# Mutating a nanobody against Nesprin-2-like

Target, Nesprin-2-like from Percomorphaceae: MLGVEDAVRDSELLLDSLSSAPSCNWRLDVDVQGRLERRWSLWHEFMKEHAHLEAWLRLAEEAVSPLYSAHVPYADAKEALKKFERLRREAGARLVQLDGLTQRNRTLAQMFQGVMRARLLTVTRESGRRWDDVNVRLEAVTGRLQMVLSPHDCSSMFMSVFNHLQLQWGSLLYGTFILGVT

Starting nanobody, numbered sequentially along the chain: QVQLVESGGGLVQAGGSLRLSCAVSGRYFSRKDVGWFRQAPGKEREFVAGIEGSGGTTYVADSAKGRFTISRDNAKNSVYLQMDSLKPEDTALYYCAAVWPFFFSSDISSEDFSYWGQGTQVTVSS

Folding the sequences together gives this model.
Amino acid sequence: MLGVEDAVRDSELLLDSLSSAPSCNWRLDVDVQGRLERRWSLWHEFMKEHAHLEAWLRLAEEAVSPLYSAHVPYADAKEALKKFERLRREAGARLVQLDGLTQRNRTLAQMFQGVMRARLLTVTRESGRRWDDVNVRLEAVTGRLQMVLSPHDCSSMFMSVFNHLQLQWGSLLYGTFILGVT
Amino acid sequence: QVQLVESGGGLVQAGGSLRLSCAVSGRYFSRKDVGWFRQAPGKEREFVAGIEGSGGTTYVADSAKGRFTISRDNAKNSVYLQMDSLKPEDTALYYCAAVWPFFFSSDISSEDFSYWGQGTQVTVSS
């Protein structure tokens, strides 16, 4: 598919050749058309960067999904922790990207109407919600793996098992400790 | 997980004042826009006031302009709605809501918000 940048550049070349005419109306028409094509160029750049964020979100969501992240064996816990700690660092960078996209979206949404405007208003809102969920899940998985890897001596392991049994029993009595995190 | 808890509702005489509070849990409160909505019996939920995360810009519905003031305290993860000169028409269940950025310039709808509290009742007697 022909890129938006190529179409905009081709249009500008054609308009430049026409703008050598002596008519003042041509210069006003070129100014209006230049503003219109700048608007679409800004749209393209925004959607392109948002697509990179969305691609990261899909990979991160898969990595933290309950199907793939639950019940990591102890033998794999150290490697898994490194993976999830890297993802947490990447989530921090993606938050900065999301902030920048949100600011540009604020300005860009005022330049469009109808379906285009509606799409702009939805995409960062949805990506923000998805980022929130990924971050919460990353914190939970990382915390669980750190607890599994902490105790190494016998007395430490014994106390961890004992406390785990008490937490498991207490969790049944209160029902929401793991789910609510109060 | 973002949770919102409203407080400060109650019974008040017409002309009186109330201050509603919304405590927002979660780490990234300062990045979210927060709004207050209300719903009277038999009516649709309507926007009352909102405040942006960045810059603190506020928006107040026409029915509340001059009477209601919204503010936020990012250190306490809280948003406040100061309601003055209350009228019986202000009687409603008041909801706090949050969303990733709040930048609509025209119609603000409950459908624009992602996270909701359970509401606090405000009753204004004549």

All structures and outcomes here reflect how a prediction model saw the interface, and none was measured in the lab.

1. F102L replaced a CDR3 phenylalanine that only grazed target R106. Against the starting design, predicted binding was stronger, and this candidate became the running best. The leucine made no lasting contact with the target, so the contacts do not explain the gain.

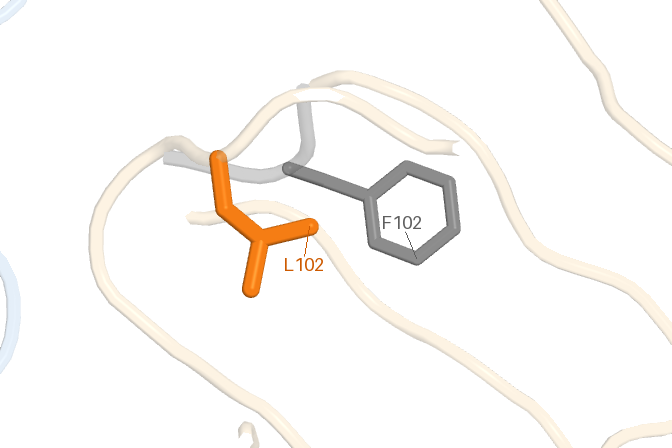
F102L, with the old side chain gray and the new one orange; target residues, blue elsewhere, are too distant to be drawn. Only one of the repeated predictions is pictured each time, with dashes for its possible hydrogen bonds; the discussion ignores those that don't recur across predictions.

2. F113Q changed a CDR3 residue with no consistent target contact. Predicted affinity went down, and the mutation was dropped. The model could not place this candidate reliably, perhaps because the phenylalanine supports the loop's own fold.

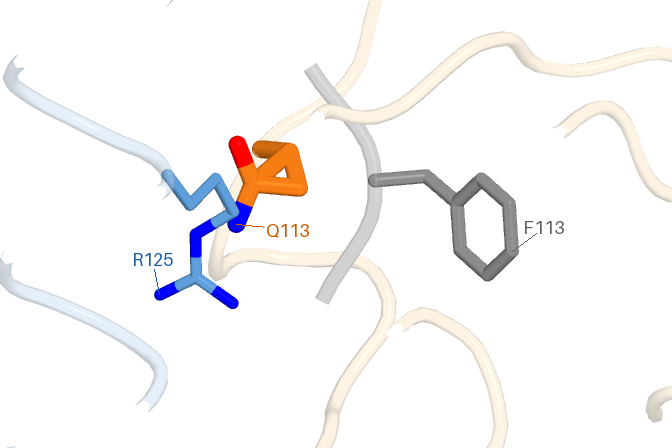
F113Q laid onto the earlier pose, with target R125.

3. E111S removed a CDR3 charge that did not engage the target. The mutation was classed as affinity-neutral in the prediction and was not kept. Serine made no stable contact either, suggesting that the charge mattered little.

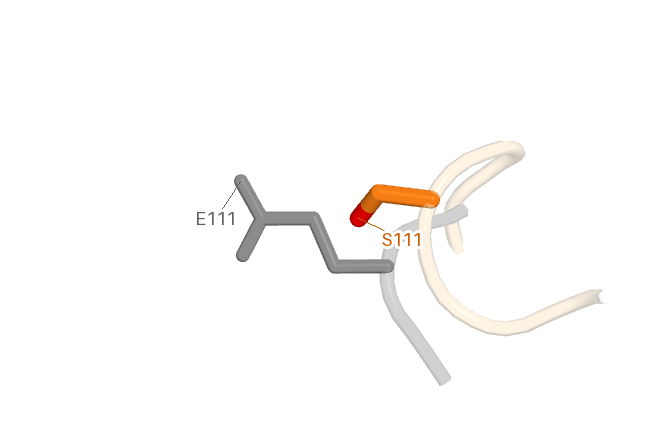
E111S, with no target residue near enough to draw.

4. Y115S shortened a CDR3 tyrosine that lay against target R129 and hydrogen-bonded to target D132. Modelled binding was far weaker than for the running best. No dependable pose emerged; serine keeps a hydroxyl, but probably cannot carry it far enough to reach D132.

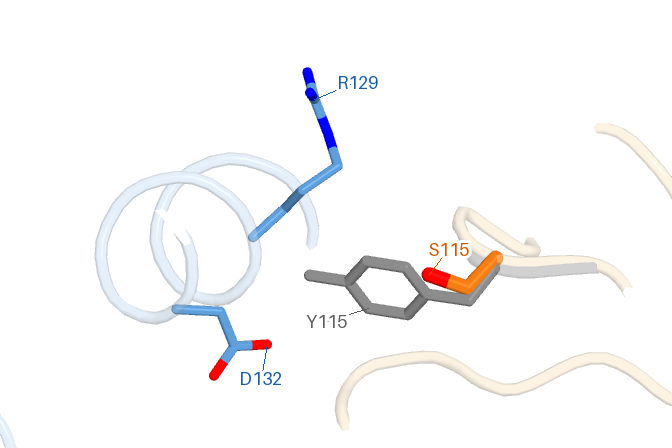
Y115S laid onto the earlier pose, with target R129 and D132.

5. Y28Q altered a CDR1 residue resting on target L95 and W131. Predicted affinity rose, and Y28Q joined F102L in the running best. Glutamine touched the same two residues, while binder D112 lost its backbone hydrogen bond to target R125. The ring was evidently dispensable, but these contacts do not account for the improvement.

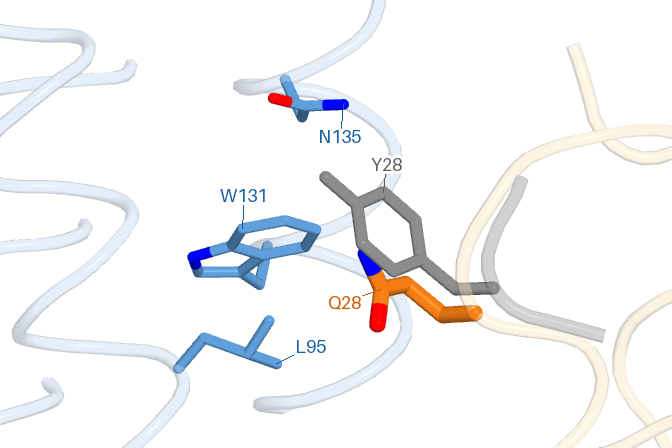
Y28Q beside target L95, W131 and N135.

6. Y115R put a positive charge in place of the tyrosine bonded to target D132. The prediction classed it as strongly affinity-reducing, and it was discarded. The binding mode became uncertain. Arginine could in principle pair with an aspartate, but it is more flexible than tyrosine and may have been repelled by target R129.

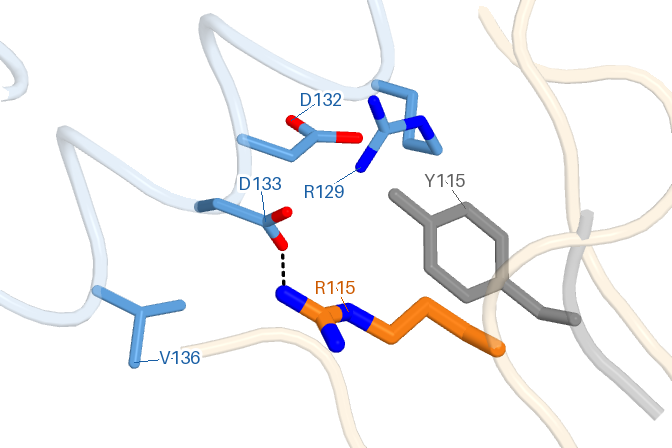
Y115R near target R129, D132, D133 and V136.

7. R31N changed a CDR1 arginine that leaned on target L95 and D99 and formed a salt bridge with D99. Next to the running best, computed binding was far weaker. Asparagine hydrogen-bonded to D99 but lost the charge pair and the L95 contact, and binder D112 lost its salt bridge to target R125. New contacts from binder R27 to target W131 and N135, and from binder Q28 to target D132, did not compensate. Both the length and the charge of arginine probably mattered.

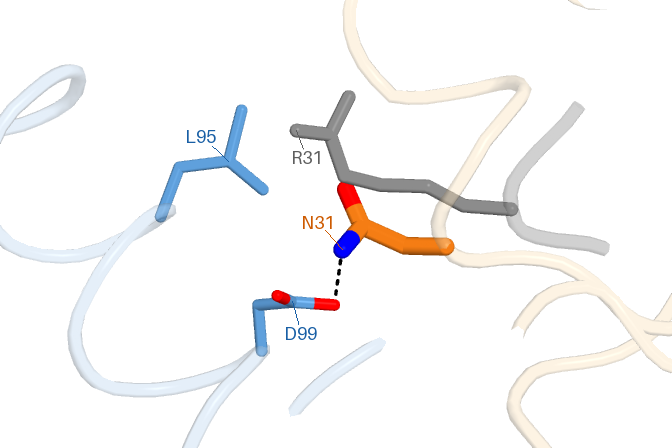
R31N with target L95 and D99.

8. W100M replaced a CDR3 tryptophan that nestled against target L95, L98, G128 and D132, hydrogen-bonding to D132 and the G128 backbone. Predicted affinity fell sharply, so the tryptophan stayed. The model found no convincing placement. Methionine is hydrophobic, but lacks the broad face and ring NH that presumably suit this partly polar site.

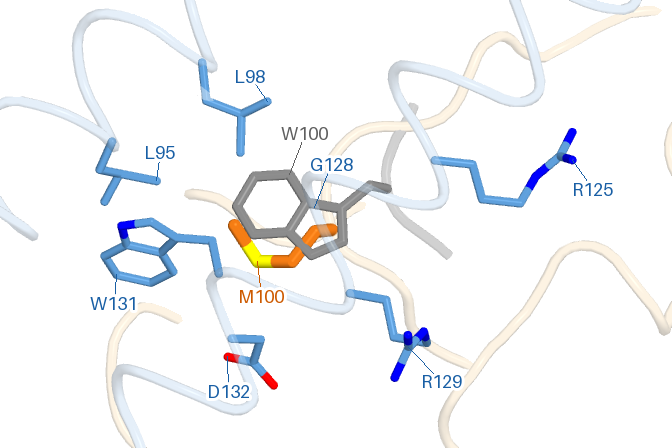
W100M among target L95, L98, G128, D132 and their neighbors.

9. Y115L tried an aliphatic side chain where tyrosine hydrogen-bonded to target D132. It was classed as greatly reducing predicted affinity and was set aside. The pose was unreliable. Taken with serine and arginine, leucine suggested that this position needs a rigid ring and a hydroxyl at its tip together.

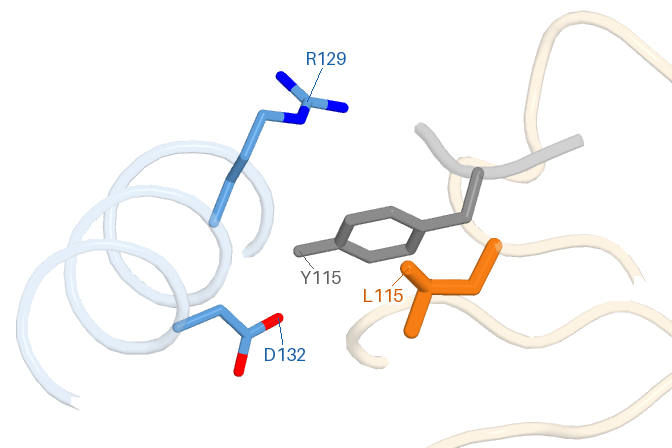
Y115L with target R129 and D132.

10. F103R swapped a CDR3 ring that sat against target N105, R106 and L121. The candidate was predicted to bind far more weakly than the running best. Arginine touched target Q110 instead, and a new salt bridge from binder D33 to target R106 did not rescue it. The likely costs were lost hydrophobic cover over L121 and a positive charge near target R106 and R117.

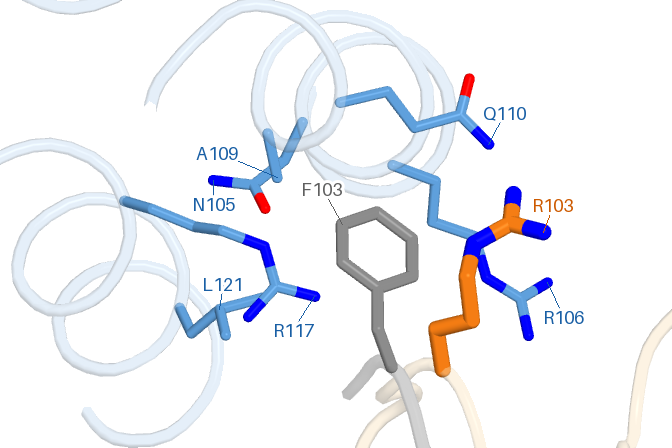
F103R among target N105, R106, A109, Q110, R117 and L121.

11. D112S removed the CDR3 carboxylate paired with target R125. Predicted affinity stayed about the same, and the aspartate was retained. Serine only brushed R125, so this salt bridge seemed to contribute little, as is common for charge pairs exposed to water.

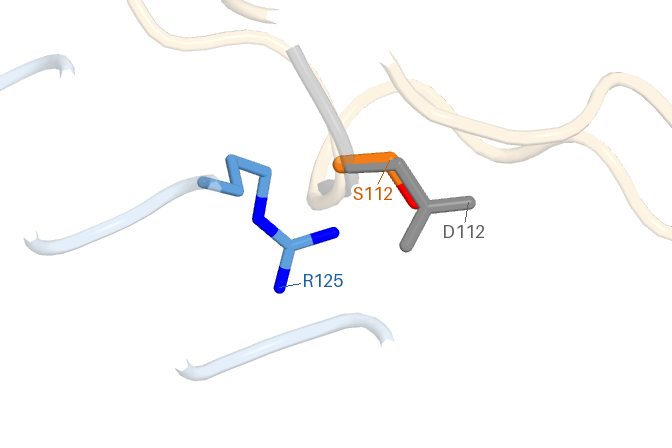
D112S with target R125.

12. P101V replaced a CDR3 proline whose only partner was target T102. The prediction classed it as strongly affinity-enhancing, and it was carried forward with F102L and Y28Q. The pose shifted, with valine fitting against target T102, N105, L121 and T124 and its backbone hydrogen-bonding to target R125. Binder V2, in the framework, also reached target D132, and binder D33 paired with target R106. Removing the proline ring probably let the loop settle, with a compact hydrophobic side chain filling the space between target helices.

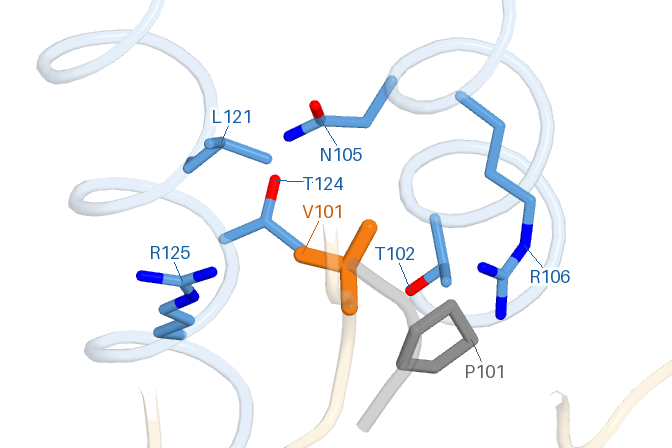
P101V among target T102, N105, R106, L121, T124 and R125.

13. V101Q put a longer, polar side chain where valine met target T102, N105, L121 and T124. Modelled binding was far weaker than for the running best, which kept its valine. The pose moved again. Glutamine hydrogen-bonded to N105 and touched T124, but lost T102, L121 and the backbone bond to target R125. Binder F103 left target Q110, while binder R27 gained a salt bridge to target E139. Removing proline was apparently not enough; the site seemed to prefer a small, nonpolar occupant.

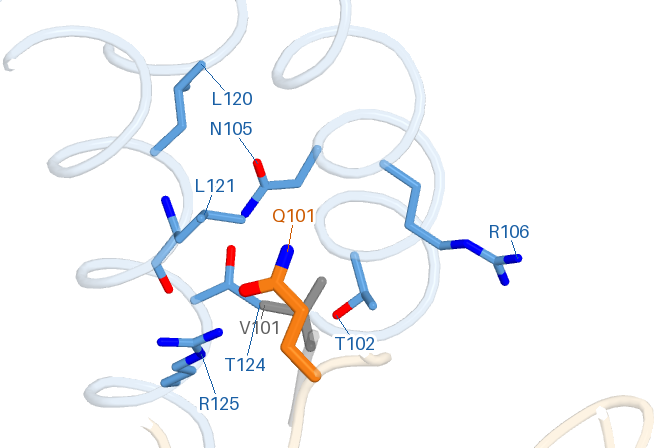
V101Q among target T102, N105, L121, T124, R125 and their neighbors.

14. W100H offered a smaller ring in place of the tryptophan spanning target L95, L98, G128 and D132. Predicted affinity dropped steeply, and the candidate was rejected. Histidine kept the hydrogen bonds to G128 and D132 but reached neither leucine. That pointed to the hydrophobic contact as a major part of tryptophan's contribution.

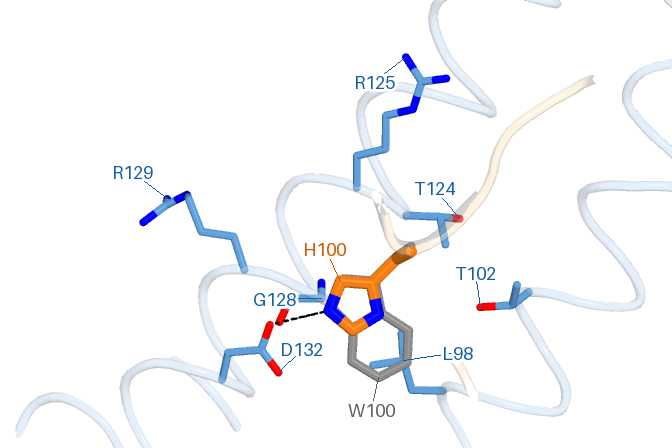
W100H with target L98, G128, D132 and surrounding residues.

15. W100K exchanged the same tryptophan, with its leucine contacts and its bond to target D132, for a flexible cation. It was classed as strongly affinity-reducing in the model and was not adopted. No trustworthy pose was found. Lysine might pair with D132, but it would cover the leucines poorly and bring its charge near target R125 and R129.

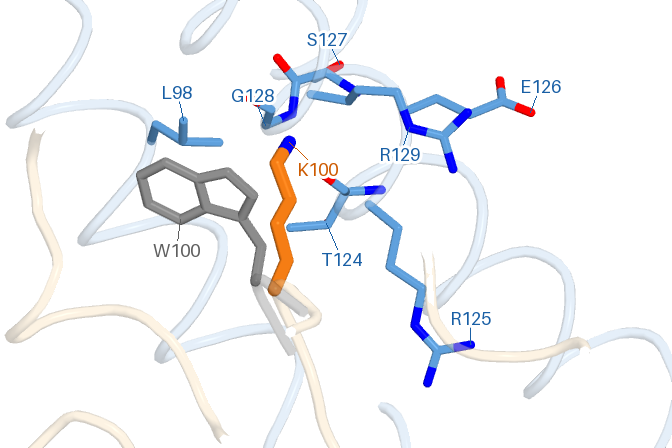
W100K laid onto the earlier pose, near target L98, R125, G128 and R129.

16. L102H changed the CDR3 leucine, which by now lightly touched target R106 and R125. Against the running best, predicted binding was weaker, so leucine remained. Histidine made the same glancing contacts, leaving the loss unexplained, although leucine had now outperformed two different rings here.

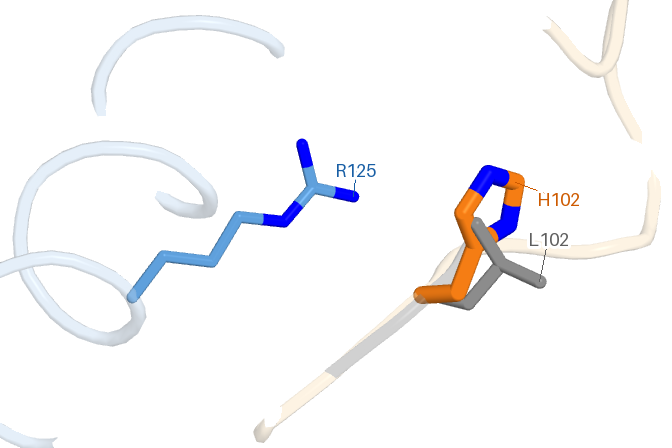
L102H with target R125.

17. W100N placed a small amide where tryptophan covered target L95 and L98 and bonded to target G128 and D132. Computed affinity went far down, and the mutation was abandoned. The model could not settle on a binding mode. Asparagine can donate hydrogen bonds but, like histidine, probably offers too little nonpolar surface.

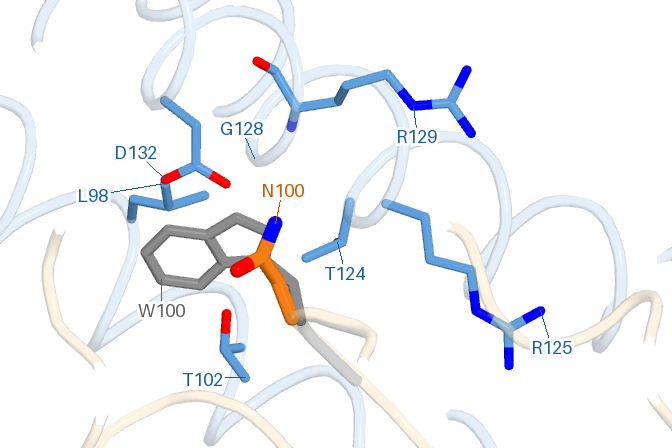
W100N laid onto the earlier pose, near target L98, G128 and D132.

18. E52Q neutralized a CDR2 glutamate that lay along target R106 and formed a salt bridge with it. The prediction classed it as affinity-neutral, and the running best stood. Glutamine kept the contact without the charge pair, possibly at little cost because binder D33 also paired with R106 in this design.

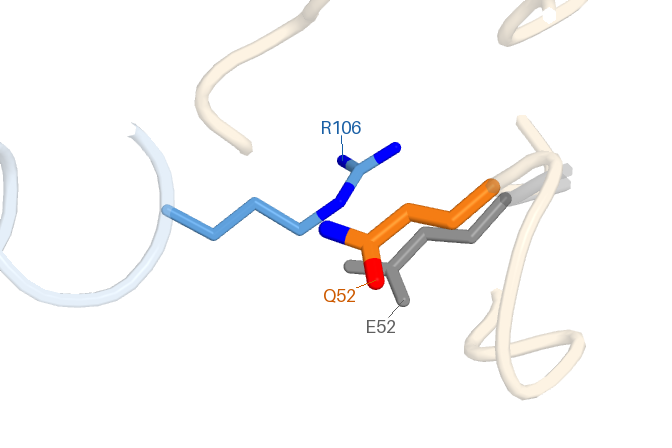
E52Q with target R106.

The best design overall was candidate 12, carrying Y28Q, P101V and F102L. It had a confidently modelled interface and was predicted to bind far better than the start.

Final sequence: QVQLVESGGGLVQAGGSLRLSCAVSGRQFSRKDVGWFRQAPGKEREFVAGIEGSGGTTYVADSAKGRFTISRDNAKNSVYLQMDSLKPEDTALYYCAAVWVLFFSSDISSEDFSYWGQGTQVTVSS

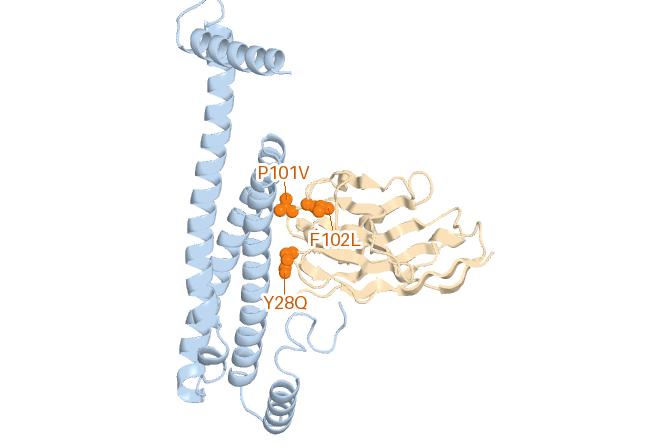
The final complex, with the target pale blue, the binder pale orange and the mutated side chains as orange spheres.

On this helical face, the predictions favor an interface built around CDR3. Binder position 100 wants tryptophan, which covers target L95 and L98 while hydrogen-bonding to target G128 and D132. Position 101 wants a compact hydrophobe such as valine against target T102, N105, L121 and T124, and position 103 favors phenylalanine over arginine beside target L121. Around this core, binder R31 supplies a long, positive partner for target D99, and binder Y115 a ring-mounted hydroxyl for target D132. Binder K32 and D33 also formed salt bridges, but were never mutated.

Without a clear explanation from the contacts, the predictions also prefer glutamine at binder position 28, leucine at 102 and phenylalanine at 113. The negative charges at binder 52, 111 and 112 each appeared dispensable on their own. The changes to avoid are shrinking W100, putting proline or a long polar residue at 101, trading R31 for a short neutral side chain, and replacing the rings at 100, 103 or 115 with positive charges on this already arginine-rich target surface.